Designing a minibinder for a MIB/HERC2 domain-containing protein

The site on this MIB/HERC2 domain-containing protein from Euteleostomi posed a problem of mixed chemistry. Its strands and loops placed aromatic rings among charged side chains, amides and hydroxyls, so a binder had to cover nonpolar surface while replacing the hydrogen bonds that polar groups made with water.

Target sequence: MDPDPQAGVQVGMRVVRGVDWKWGQQDGGEGGVGTVVELGRHGSPSTPDRTVVVQWDQGTRTNYRAGYQGAHDLLRPPPQHHLRLL

Starting minibinder, 64 residues: MSKAKLARMKRIQRRIAKKDPELGKNFLKPIAEVESGEAEDMADFLLAKLRNMFKNLFGVDPDQ

The binder met the site with its second and third helices. Each trial edited the current lead, initially this design, and was compared with it. All structures and outcomes here were predicted by a model, without experimental testing.

Trial 1 combined L23T+E33Q+A48N. Binder Leu23 had rested on target Thr60, Glu33 had formed a salt bridge with target Lys22, and Ala48 had touched target Ser46. The variant scored below the starting design and was dropped. It could not be placed reliably on the target, so loss of the charge pair was only one possible cause.

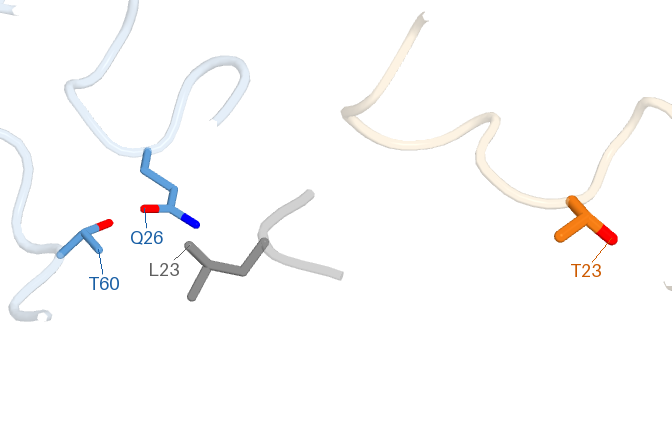
L23T overlaid on the earlier pose near target Gln26 and Thr60, with the old side chain gray, the new one orange and target residues blue. Here and below, any dashes link polar atoms that lie close in one sampled model; only those that persist from model to model count as bonds in the text.

Trial 2 made F45I+N56L. Binder Phe45 had nestled among target Trp23, Thr51, Asn63, Tyr64, Arg65 and Tyr68, while binder Asn56 hydrogen-bonded to the backbone of target Arg61. Binding was predicted to weaken, and neither edit was kept. No dependable complex emerged, but isoleucine presumably could not replace a broad ring, nor leucine a hydrogen-bonding amide.

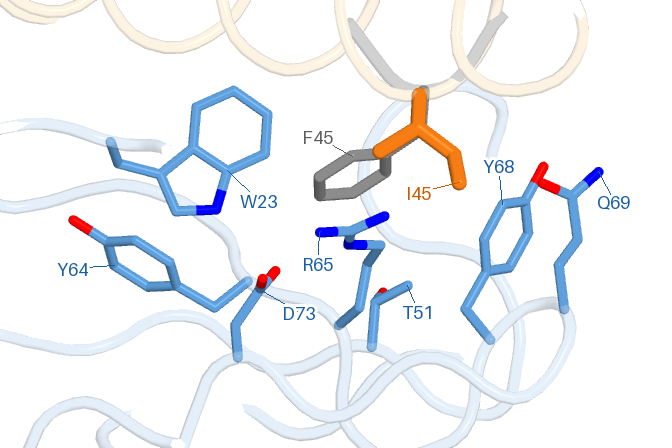
F45I overlaid on the earlier pose among target Trp23, Thr51, Tyr64, Arg65 and Tyr68.

Trial 3 introduced N26Q+M42D+N56Q. Binder Asn26 had touched target Trp23, Gly24 and Gln26 and hydrogen-bonded to the target's Gln25 backbone. Binder Met42 had lain against target Lys22 and Trp23, and binder Asn56 had bonded to target Arg61. The variant scored about level with the current lead, which stayed. Binder Gln26 now touched target Gln25, Asp42 formed a salt bridge with target Lys22, and Gln56 bonded to the backbone of target Gly59. Gains and losses may have cancelled.

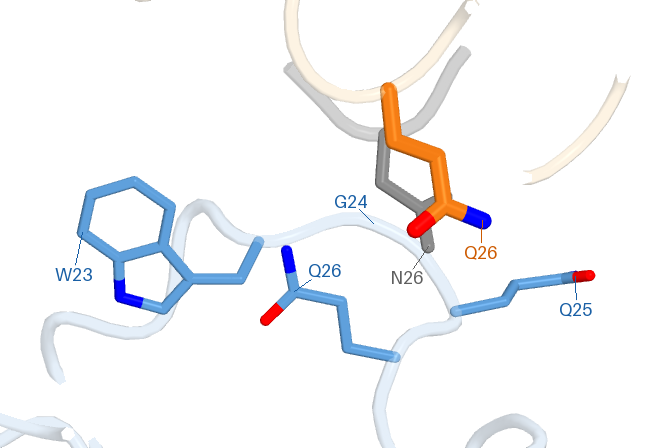
N26Q beside target Trp23, Gly24, Gln25 and Gln26.

Trial 4, N26D+M42Q, replaced the same asparagine and methionine along the target's Trp23 loop. This design was predicted to bind more tightly and became the current lead. Binder Asp26 hydrogen-bonded to the backbone of target Gln25 and Gln26, and binder Gln42 to target Lys22. A carboxylate is a good acceptor for backbone NH groups, which may explain the gain, although neither edit was tested alone.

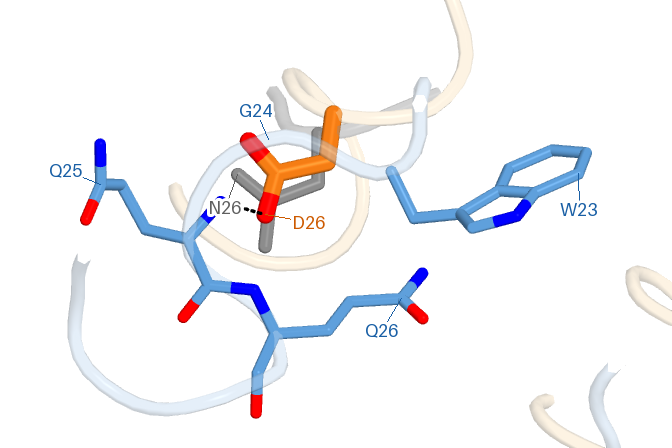
N26D beside target Trp23, Gly24, Gln25 and Gln26.

Trial 5 made L46Y+K49Y. Both original residues had leaned on target Trp23, and binder Lys49 had also touched target Asn63 and Tyr64 while hydrogen-bonding to the target's Gln26 and Asn63 backbone. By the model, the variant was far less likely to bind, and it was discarded. Its placement was uncertain; two bulky rings may have been too much for this space.

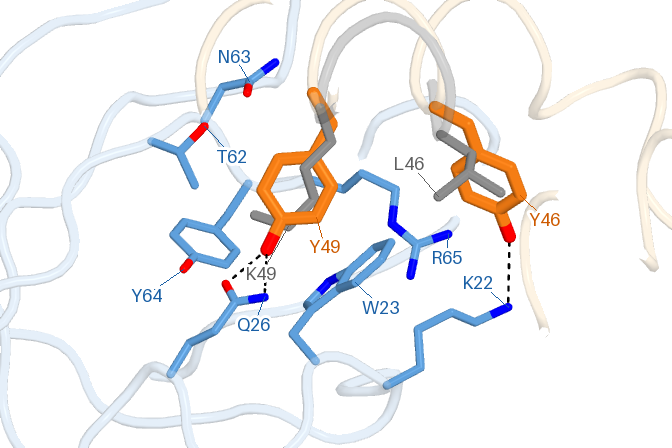
L46Y+K49Y near target Trp23, Gln26, Asn63 and Tyr64.

Trial 6 tested A48L alone, where the binder's alanine had touched target Ser46. The edit was expected to help and was carried forward. Leucine kept that contact and also reached target Pro48, whose nonpolar ring probably suited the longer hydrocarbon side chain.

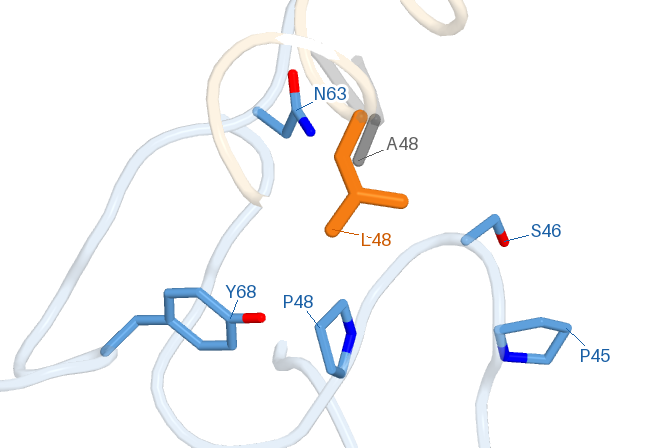
A48L near target Pro45, Ser46 and Pro48.

Trial 7 paired D26Q+N52S. Binder Asp26 had touched target Trp23 and Gly24 and bonded to that loop's backbone, while binder Asn52 had bonded to target Thr62 and touched target Asn63. The pair scored below the current lead and was set aside. Binder Ser52 kept both partners and added a hydrogen bond to the target's Asn63 backbone, but the new glutamine only grazed the loop, making it the likelier cause.

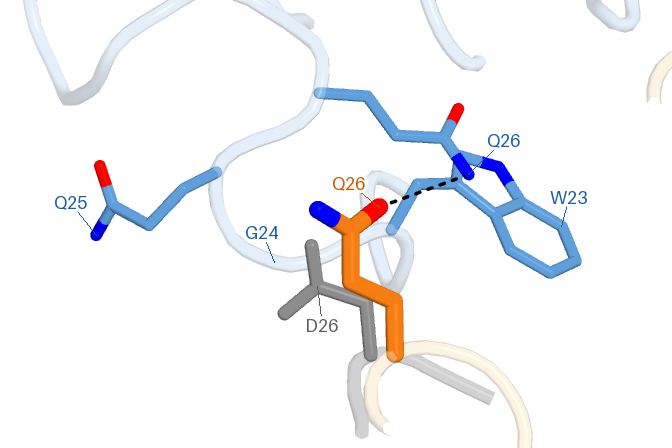
D26Q beside target Trp23, Gly24, Gln25 and Gln26.

Trial 8 introduced P30I+K49V. Binder Pro30 had sat against target Lys22 and Trp23, and binder Lys49 had stretched past target Trp23 to its polar partners. Predicted binding was much weaker, so the current lead stood. The model settled on no clear arrangement, though valine's short reach and lack of an amino group offered a plausible reason.

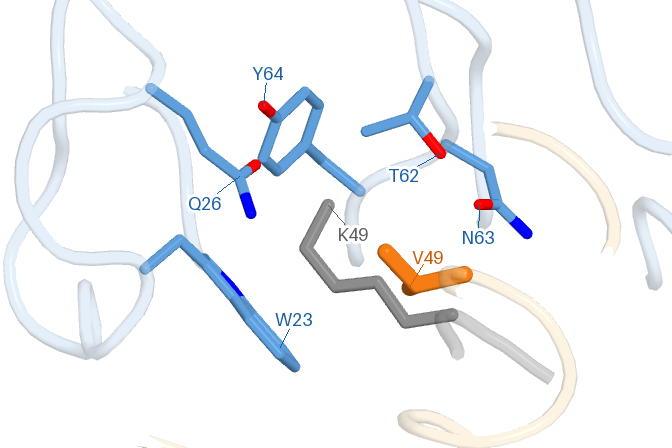
K49V among target Trp23, Gln26, Thr62, Asn63 and Tyr64.

Trial 9, L46W, enlarged the binder leucine that lay on target Trp23. It scored far below the current lead and was rejected. The new ring still met target Trp23 and contacts appeared elsewhere, but binder Asp26 lost its hold on target Gly24 and Gln25, and binder Pro30 left target Lys22. The extra bulk apparently displaced the second helix from the target loop.

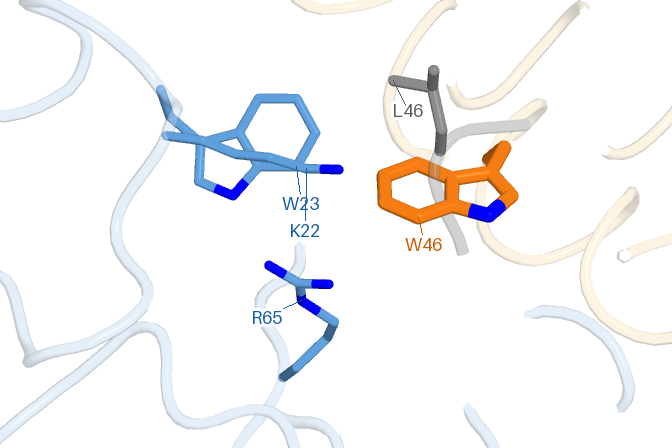
L46W near target Lys22, Trp23 and Arg65.

Trial 10 made F27D+A39D, at binder residues that had only brushed target Gln26 and Lys22, respectively. The edits were expected to hurt greatly and were not kept. No trustworthy pose resulted, and such faint original contacts did not explain the loss. The added charges may have disturbed the binder's own fold.

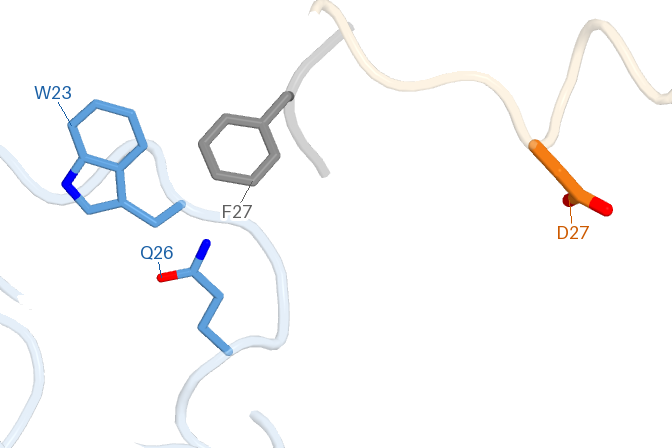
F27D overlaid on the earlier pose near target Trp23 and Gln26.

Trial 11 tested Q42W, replacing the glutamine that hydrogen-bonded to target Lys22. The variant was predicted to bind more weakly and was dropped. Tryptophan lay against target Lys22 and Trp23, but that lysine lost its contact with binder Pro30 and its salt bridge with binder Glu33. The new packing seemed a poor exchange for these interactions.

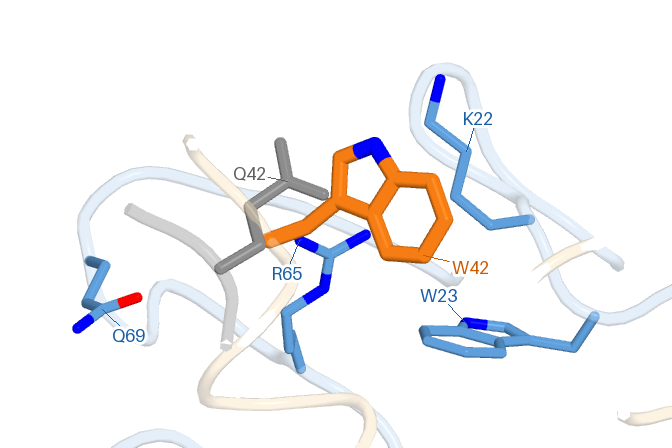
Q42W near target Lys22, Trp23, Arg65 and Gln69.

Trial 12, F45H, changed the binder ring surrounded by target Trp23, Tyr64, Tyr68 and their neighbours. The model judged binding far less likely, and phenylalanine stayed. Although the new contacts could not be established, histidine was probably too small and polar for this pocket.

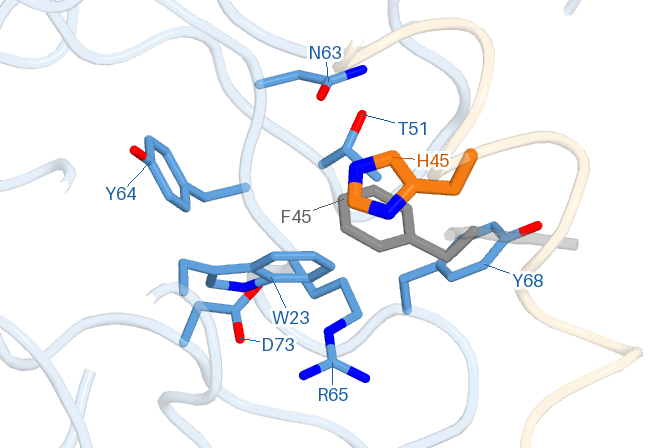
F45H among target Trp23, Thr51, Tyr64, Arg65 and Tyr68.

Trial 13 combined L46V+M53D, at binder positions touching target Trp23 and Thr62, respectively. It scored above the current lead and replaced it. Valine still touched target Trp23, while aspartate hydrogen-bonded to target Gln26 and Thr62. Binder Gln42 gained a bond to target Arg65, and binder Asn52 switched its bond from target Thr62 to the target's Ser46 backbone. Better polar pairing, less crowding or both could have accounted for the gain.

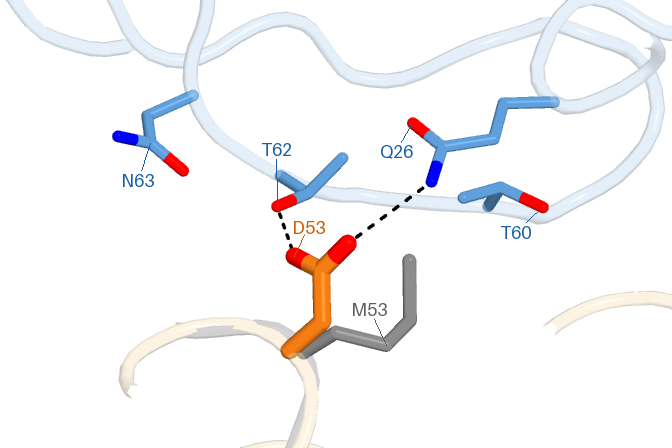
M53D near target Gln26, Thr60, Thr62 and Asn63.

Trial 14 made P30H+E40A+L48A. Binder Pro30 had touched target Lys22 and Trp23, binder Glu40 had no lasting target partner, and binder Leu48 had covered target Ser46 and Pro48. Tighter binding was predicted, and all three edits were adopted. Histidine kept proline's partners and added a hydrogen bond to the target's Lys22 backbone, although binder Asp26 lost some packing. Removing proline may also have steadied the helix. Alanine gave up target Pro48, and since leucine had scored above it earlier, the other edits may have outweighed a cost there.

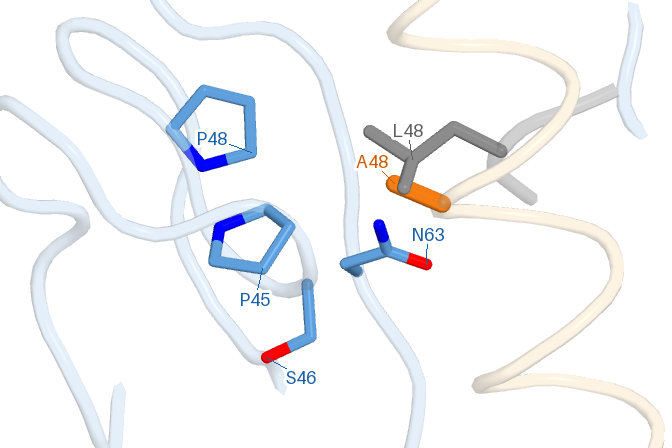
L48A near target Pro45, Ser46, Pro48 and Asn63.

Trial 15 paired D41E+N56L. Binder Asp41 had scarcely reached target Tyr68 and Gln69, while binder Asn56 had touched target Thr60 and bonded to the target's Arg61 backbone. The variant scored far below the current lead and was discarded. Glutamate met target Gln69 and leucine still touched target Thr60, but the backbone bond was gone. That loss was a plausible cause, consistent with trial 2, though N56L was never isolated.

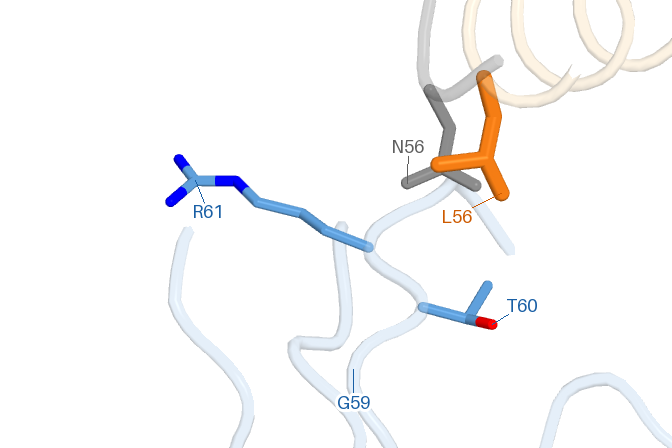
N56L beside target Gly59, Thr60 and Arg61.

Trial 16 introduced F27I+K49G. Binder Phe27 had no persistent target contact, whereas binder Lys49 lay against target Trp23 and Tyr64 and bonded to target Gln26, Thr62 and Asn63. The pair was expected to hurt severely and was rejected. The binder's position was left unresolved, probably because glycine removed those side-chain interactions and loosened the helix, although the other edit may have contributed.

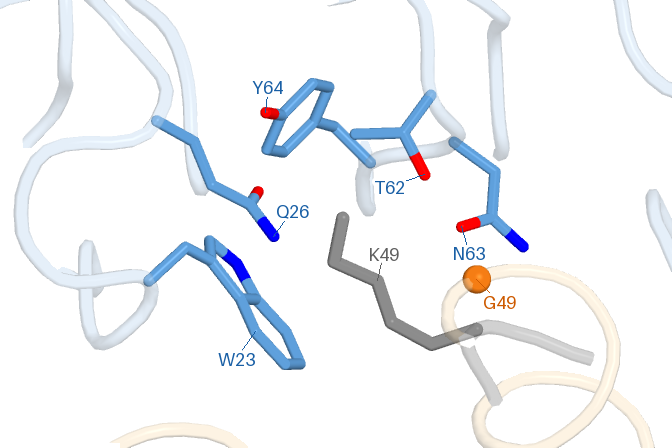
K49G among target Trp23, Gln26, Thr62, Asn63 and Tyr64.

The best design was therefore that of trial 14, which differed from the start by N26D+P30H+E40A+M42Q+L46V+M53D. It scored far above the starting design, and its interface was predicted with confidence.

Final sequence: MSKAKLARMKRIQRRIAKKDPELGKDFLKHIAEVESGEAADQADFVLAKLRNDFKNLFGVDPDQ

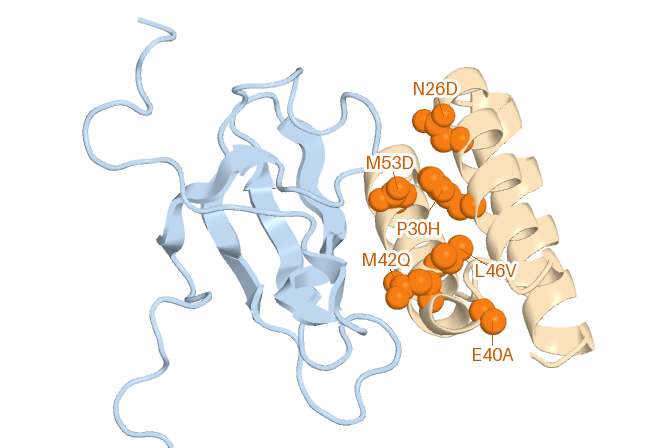
The final complex, with the target pale blue, the binder pale orange and side chains that differ from the start as orange spheres.

The predictions favored an interface built on binder Phe45, in the pocket lined by target Trp23, Tyr64 and Tyr68, and binder Lys49, whose long chain combined packing with hydrogen bonding. Around these they favored polar binder residues: Asp26 and His30 along the target's Trp23 loop, Glu33 opposite target Lys22, Gln42 beside target Arg65, Asp53 between target Gln26 and Thr62, and Asn52 and Asn56 against target backbone. Several of these preferences rested on combined edits. Binder position 46 suited a modest aliphatic side chain, and position 48 accepted alanine or leucine. By the model, the binder changes to avoid were large rings at 42 or 46, replacement of Phe45 or Lys49 and, less certainly, leucine at 56 or loss of Phe27.